# Antibody interface design against N-acetylglutamate synthase

The target was N-acetylglutamate synthase from Bacteroidota.

Target sequence: MTKINLHNKMFTCLSNSTGGLVDAETVFHYRQEENLVWGTYRGGAIKLGTLLARIENNGKLTMNYQHINSDGDFMTGVCASSIETMPDGKYRLHENWQWTVNDFAEGKSVLEEI

Starting Fv, with heavy (HC) and light (LC) chains each numbered sequentially: VH: EVQLQQSGPELVKPGASVKMSCKASGYDLLYYFLHWVKQKPGQGLEWIGYIFPVYGIIKYNEKFKGKATLTSDKSSSTAYMELSSLTSEDSAVYYCARDTFMDYWGQGTLVTVSA VL: DIVMTQSPATLSVTPGDRVSLSCRASQSIGKDVHWYRQKSHESPRLLIKYASTLDSGIPSRFSGSGSGSDFTLSINSVEPEDVGVYYCQNGGYGPKTFGSGTKLEIK

This is the structural model for those sequences.
């Protein structure tokens, strides 16, 4: 049932809640094997980030991520995403994210395939 | 259609506990924040906390830590809030609300604590 | 905790009036402010998210503005159905605190 193919796709951030470090200068590189997804991201306030995710049977994406920001601090978080297929076949990821360190900030972001 | 259906009103005595429910339909409860909000009669809104069910992560307003306990059950698509050690200050309507910006609200559960 | 201060507490208007409701955060919260209206004996309803984005199905006479710590909800031509209490909310860092509300009444 998973028709989603994120392998070798690149994404950028269209929007993010206040307090989120990912922005339009952050580029994500996704890899996929079956329902397993992993990748890296960097740019903007993100020096280097990694993600590990799973495409669920209902097509949702669940993710753990971590990064080192431009200040050198570590951040870890979780994310639940809805995957939209646009008319041209490219994806948008509608994300509910939450940090799992510090004061556990949360927000929404939208990523779009380049 | 997204709906949040809350359990009925509760009349309880001081010192007791009450557990109320919020049943979600029209969307998958797991993947959205679910908030709880208190409103005393004739007063404003007070945020209690939320649960992020897929990860089991809960955030409480410090004022309600020890008073409120948030849980959810995937199989029934239902979130729960338990209030303990009830006093007259806990008499209020309690709402559940979906997502970061609370786009859908339940109808509220009235709790009356009678001395 | 971020305190959300709303003014005025009550606003009595005539249908067709343009009104503005003020909300001030005790520290900067960017655009993480949401606005709700609660009609008598009903649940709150989301009107505006992220300071300026109308929720689906909300009439275009409603608008929101502001960033940082000062926010405004405007109704450019009040209708009788707009009666209720309007709340702003910190949707950002920390507890998701609400303002004390502005009651909108028709004269």
């Amino acid at each position: 049932m998973t028709k989603i193919n994120l392998h070798n796709k690149m994404f950028t951030c269209l929007s993010n809640s206040t307090g989120g470090l990912v922005d339009a200068e952050t580029v994500f590189h996704y890899r996929q094997e079956e329902n397993l997804v992993w990748g890296t991201y960097r740019g903007g306030a993100i020096k280097l980030g990694t993600l590990l995710a799973r495409i669920e049977n209902n097509g949702k994406l669940t993710m753990n991520y971590q990064h080192i920001n431009s200040d050198g601090d570590f951040m870890t978080g979780v994310c639940a995403s809805s995957i939209e297929t646009m008319p041209d076949g490219k994806y948008r990821l509608h994300e509910n994210w939450q940090w799992t360190v510090n004061d556990f900030a949360e927000g929404k972001s939208v990523l779009e395939e380049i | 259609e997204v709906q949040l259906q809350q359990s009925g009103p509760e009349l309880v005595k001081p010192g007791a506990s009450v557990k109320m429910s919020c049943k979600a339909s029209g969307y998958d409860l797991l993947y959205y924040f679910l908030h709880w909000v208190k409103q005393k009669p004739g007063q404003g809104l007070e945020w209690i906390g939320y649960i992020f069910p897929v990860y089991g992560i809960i955030k409480y307003n410090e004022k309600f830590k020890g008073k409120a306990t948030l849980t959810s059950d995937k199989s029934s698509s239902t979130a729960y809030m338990e209030l303990s050690s009830l006093t007259s200050e806990d008499s209020a309507v309690y709402y559940c609300a979906r997502d970061t910006f609370m786009d859908y609200w339940g109808q509220g559960t009235l709790v009356t604590v009678s001395a | 905790d971020i305190v959300m201060t709303q003014s005025p507490a009550t606003l009595s208007v005539t249908p067709g009036d343009r009104v503005s409701l003020s909300c001030r955060a005790s520290q900067s919260i960017g655009k993480d402010v949401h606005w709700y209206r609660q009609k008598s004996h009903e649940s709150p309803r989301l009107l505006i998210k992220y300071a300026s984005t109308l929720d689906s199905g909300i009439p275009s006479r409603f608008s929101g503005s502001g960033s940082g710590s000062d926010f405004t909800l405007s109704i450019n031509s009040v209708e009788p159905e707009d009666v209720g209490v309007y709340y702003c909310q910190n949707g950002g860092y920390g507890p998701k605190t609400f303002g004390s509300g502005t009651k909108l009444e028709i004269k």

All structures and outcomes here were predicted computationally and, though plausible, have not been checked by experiment.

## HC loops and the target strands

The first candidate combined HC Y32E, HC F52W and LC V33L. HC Y32 had grazed target K60, S82 and N96, HC F52 had rested on target V78, A80, N96 and Q98, and LC V33 had made no lasting contact. Predicted affinity was higher, and all three replacements were carried forward. HC E32 hydrogen-bonded to target N96, HC W52 extended its reach to target C79 and W97, and LC L33 stayed uninvolved. The broader ring and new bond probably helped, though their contributions could not be separated.

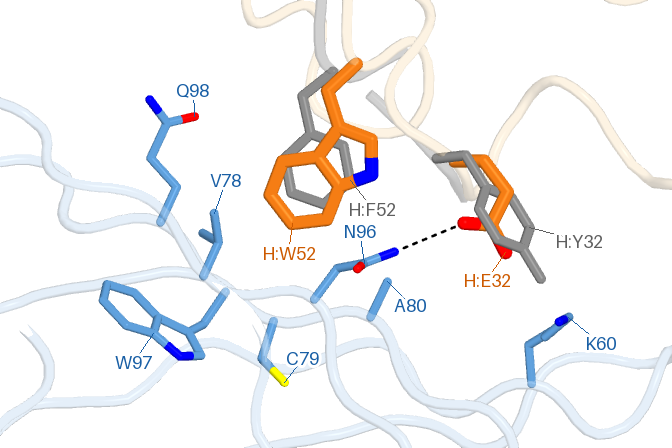
HC F52W and HC Y32E, with old side chains gray and new ones orange, beside target V78, C79, A80, N96, W97 and Q98 in blue. These views use one predicted model apiece and draw its polar contacts as dashes; the discussion ignores those that don't recur across predictions.

## The target T18 loop and the second HC loop

Next came HC Y50L, LC D32I and LC G92R. HC Y50 had hydrogen-bonded to target Q98 and E106, LC D32 had done so to target T18, and LC G92 had brushed target E106. This candidate scored far below the best design so far. LC R92 formed a salt bridge with target D103, which apparently could not offset the hydrogen bonds forfeited by leucine and isoleucine.

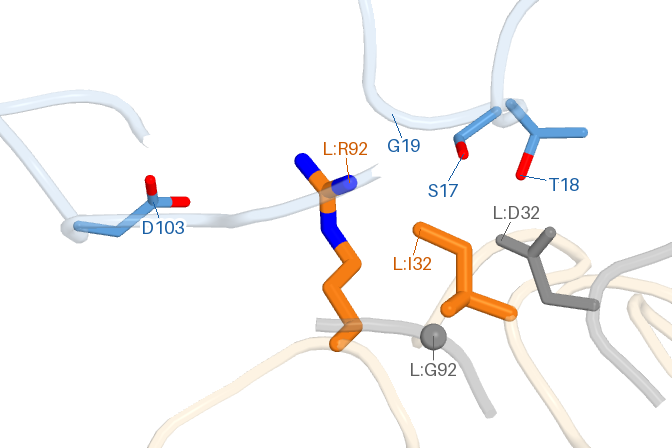
LC D32I and LC G92R with target S17, T18, G19 and D103.

HC F33Y and HC Y55F added a hydroxyl to one ring and removed it from another. HC F33 had lain against target N96 and E106, while HC Y55 had covered target V78 and C79 and hydrogen-bonded to the target backbone at M63 and C79. The calculation strongly disfavored the pair. It yielded no reliable placement of the antibody, so contacts offered no explanation.

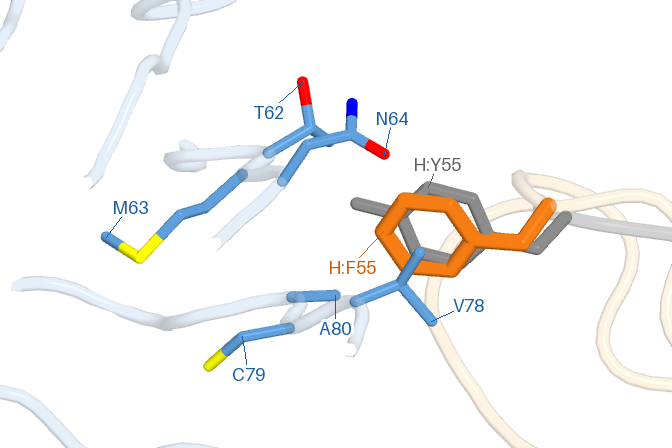
HC Y55F beside target M63, V78 and C79.

LC D32E lengthened the acid bonded to target T18, while LC G91A altered a position without steady contact. The pair was predicted to impair binding. LC E32 kept the bonds and LC A91 stayed off the target. Elsewhere, LC Y50 gained a hydrogen bond to target S17 and HC K59 lost one to target F104. The cost may have been indirect, perhaps through loop shape.

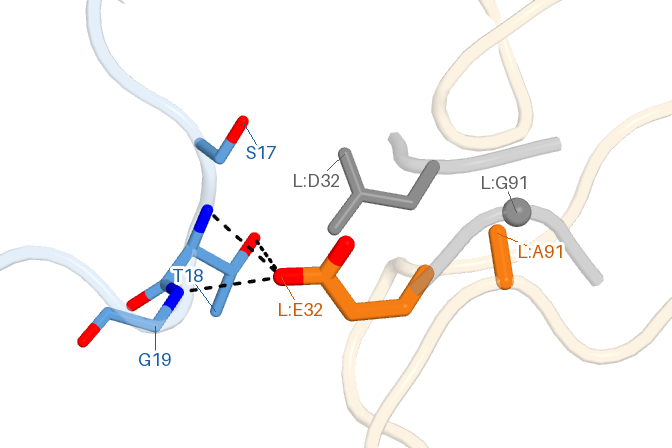
LC D32E and LC G91A near target S17, T18 and G19.

HC K59W and LC D32A replaced a lysine that had bonded to the target F104 backbone and paired with target E106, and the aspartate holding target T18. Predicted affinity was much lower. HC W59 merely leaned on target F104, and LC A32 lost contact, suggesting that nonpolar surface was a poor substitute for these polar links.

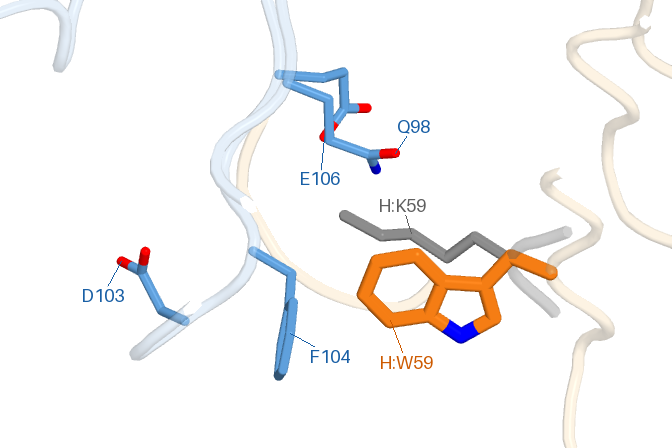
HC K59W with target Q98, D103, F104 and E106.

## The third HC loop and the strand face

HC F33Y and HC Y55F returned alongside HC F101T, which removed a ring lying against target K108. The candidate scored below the best design so far. HC Y33 hydrogen-bonded to target Q98, but HC F55 lacked the backbone bonds, HC T101 lost contact, and HC Y31 and HC K59 gave up polar interactions. Those losses plausibly outweighed the gain.

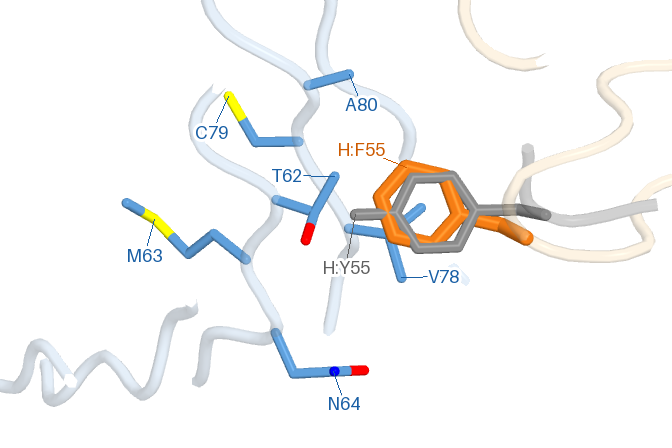
HC Y55F against target M63, V78, C79 and A80.

Another candidate joined HC Y55F to HC T100V and LC Y93K. HC T100 had skimmed target K108, and LC Y93 had rested on target G19, D103 and A105. Predicted affinity was essentially unchanged, and the replacements were not kept. HC V100 settled against target K108, possibly balancing the missing bonds at HC F55 and the faint contact of LC K93 with target D103.

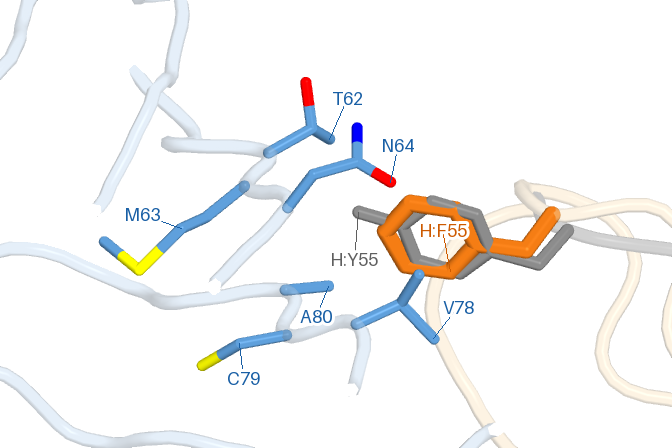
HC Y55F near target T62, M63, V78 and C79.

HC V54W, HC F101Q and LC D32Q changed a valine marginally touching target T62 and A80, the ring on target K108, and the acid at target T18. Together they were predicted to impair binding severely. HC W54 contacted target K60 and A80 and hydrogen-bonded to target T62, but both glutamines hardly reached the target, and HC D28 lost its bond to target N58. The bulky tryptophan may also have displaced its neighbors.

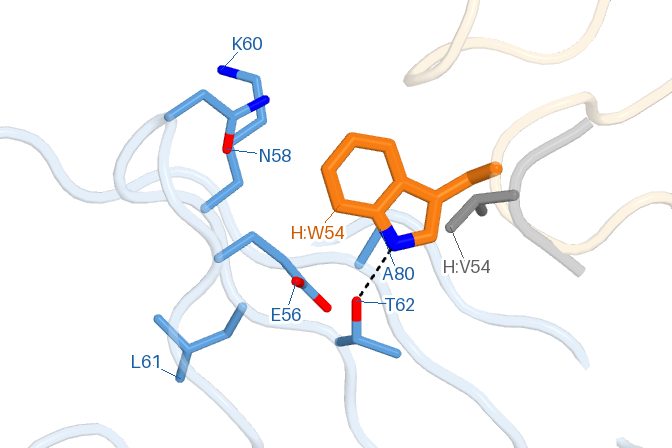
HC V54W among target N58, K60, T62 and A80.

HC Y31M was paired with HC F101W. HC Y31 had lain across target E56, K60 and T62, and HC F101 against target K108. The calculation disfavored this candidate. HC M31 kept the backbone bond to target N96 and touched target K60 and A80, while HC W101 stayed on target K108. Losing the tyrosine's flat surface may have mattered, as may LC Y93 slipping off target D103.

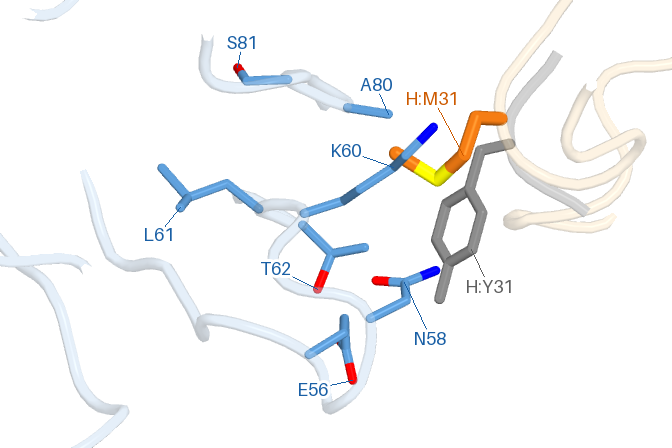
HC Y31M beside target E56, K60, T62 and A80.

## LC loops and the neighboring HC contacts

LC D32E was tried again at target T18, now with LC G92L, where glycine had only brushed target E106. The pair was predicted to improve binding and was carried forward. LC E32 retained the hydrogen bonds and lay against target S17 and T18, while LC L92 also met target T18. Since glutamate had been disfavored alongside LC G91A, the benefit likely depended on leucine's added packing, on keeping LC G91, or on both.

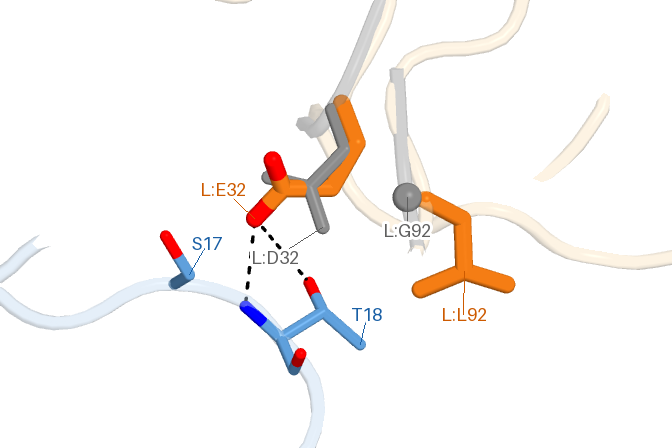
LC D32E and LC G92L with target S17 and T18.

The next candidate carried HC Y55F, HC T100L and LC G94S. HC Y55 had still bonded to the target backbone, HC T100 had no stable contact, and LC G94 had grazed target E106. It scored about level with the best design so far and was not adopted. HC L100 spread over target E106, G107 and K108, perhaps compensating for the lost hydroxyl, while LC S94 made no lasting contact.

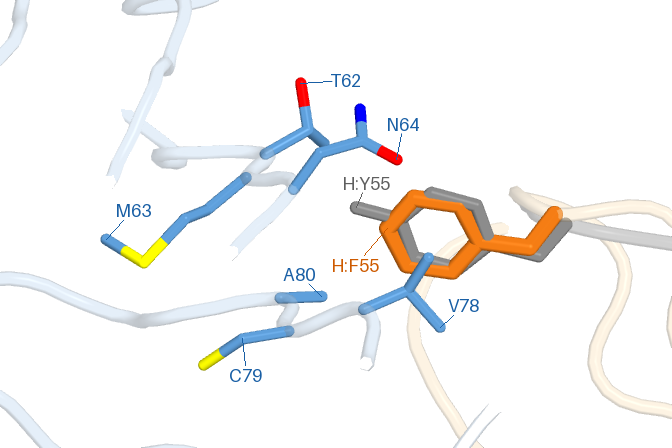
HC Y55F alongside target M63, C79 and A80.

HC K59I and LC E32H replaced a lysine by then only skimming target Q98 and F104, and the glutamate at target S17 and T18. Predicted affinity was far lower. HC I59 lost contact, and LC H32 kept the backbone bond to target T18 but not the side-chain bond. A carboxylate probably suited this threonine better because it can accept bonds from both amide and hydroxyl.

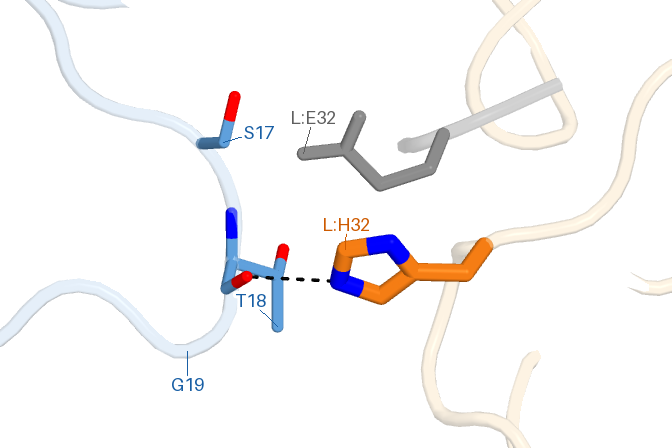
LC E32H near target S17, T18 and G19.

## Aromatic and charged contacts across both chains

HC W52T shrank the ring spanning target V78 to A80 and N96 to Q98, and LC K96S removed a salt bridge to target E106. The calculation heavily disfavored the combination. No dependable bound structure emerged, so either loss, or both, could have been responsible.

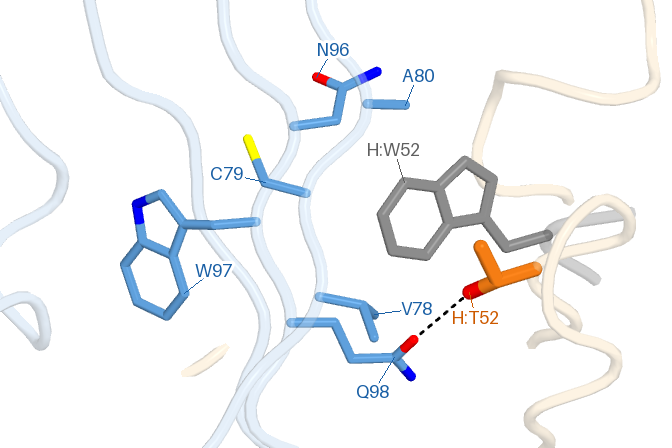
HC W52T with target V78, C79, A80, N96, W97 and Q98.

LC E32L and LC Y93L put leucines in place of the acid at target T18 and the ring on target D103 and A105. This candidate scored far below the best design so far. Its position on the target was uncertain, although leucine's inability to form side-chain hydrogen bonds was a plausible factor.

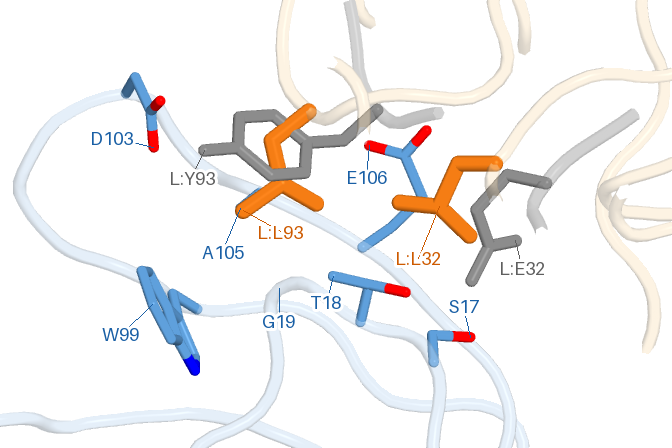
LC Y93L and LC E32L near target S17, T18, D103 and A105.

HC E32T, HC Y55H and LC Y93M altered, respectively, a hydrogen-bond partner of target N96, the tyrosine bonded to target M63 and C79, and the ring on target D103 and A105. They were predicted to impair binding greatly. The modelled complex was too uncertain to show why.

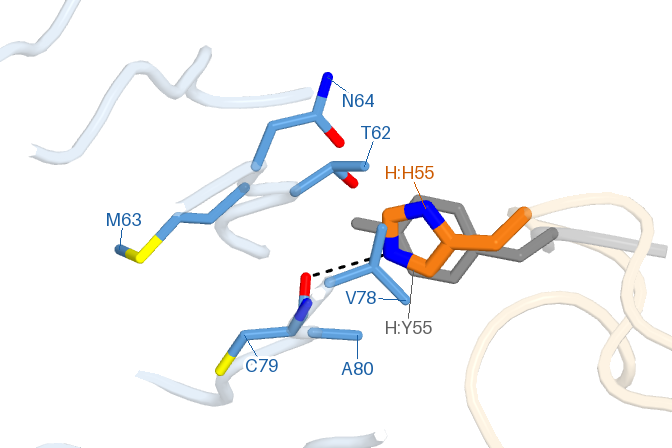
HC Y55H beside target M63, V78 and C79.

## What the predictions favor at this site

The best design overall carried HC Y32E, HC F52W, LC V33L, LC D32E and LC G92L. It scored far above the start, with moderate confidence in its predicted interface.

Final sequence: VH: EVQLQQSGPELVKPGASVKMSCKASGYDLLYEFLHWVKQKPGQGLEWIGYIWPVYGIIKYNEKFKGKATLTSDKSSSTAYMELSSLTSEDSAVYYCARDTFMDYWGQGTLVTVSA VL: DIVMTQSPATLSVTPGDRVSLSCRASQSIGKELHWYRQKSHESPRLLIKYASTLDSGIPSRFSGSGSGSDFTLSINSVEPEDVGVYYCQNGLYGPKTFGSGTKLEIK

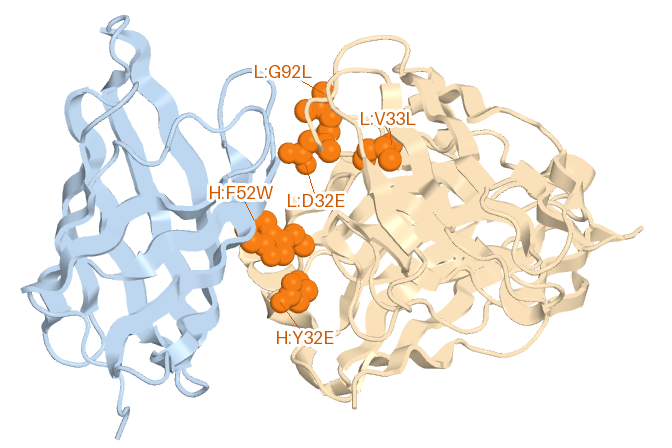
The final complex, with the target pale blue, the binder pale orange and side chains differing from the start as orange spheres.

On the target strands, the predictions favored a broad aromatic at HC 52 together with glutamate at HC 32, bonded to target N96. At target T18 they favored an acid at LC 32, best as glutamate with leucine at LC 92. Tyrosines at HC 31, HC 50 and LC 93 and phenylalanines at HC 33 and HC 101 supplied further contact, while LC K96 and HC D99 complemented the charges of target E106 and K108. HC 55 tolerated phenylalanine in candidates that also had valine or leucine at HC 100, but without a net gain.

The predictions argued against nonacidic residues at LC 32, tyrosine at HC 33, a small side chain at HC 52, and giving up established polar bonds for bulk. Because every candidate combined replacements, each of these single-position preferences remains an inference.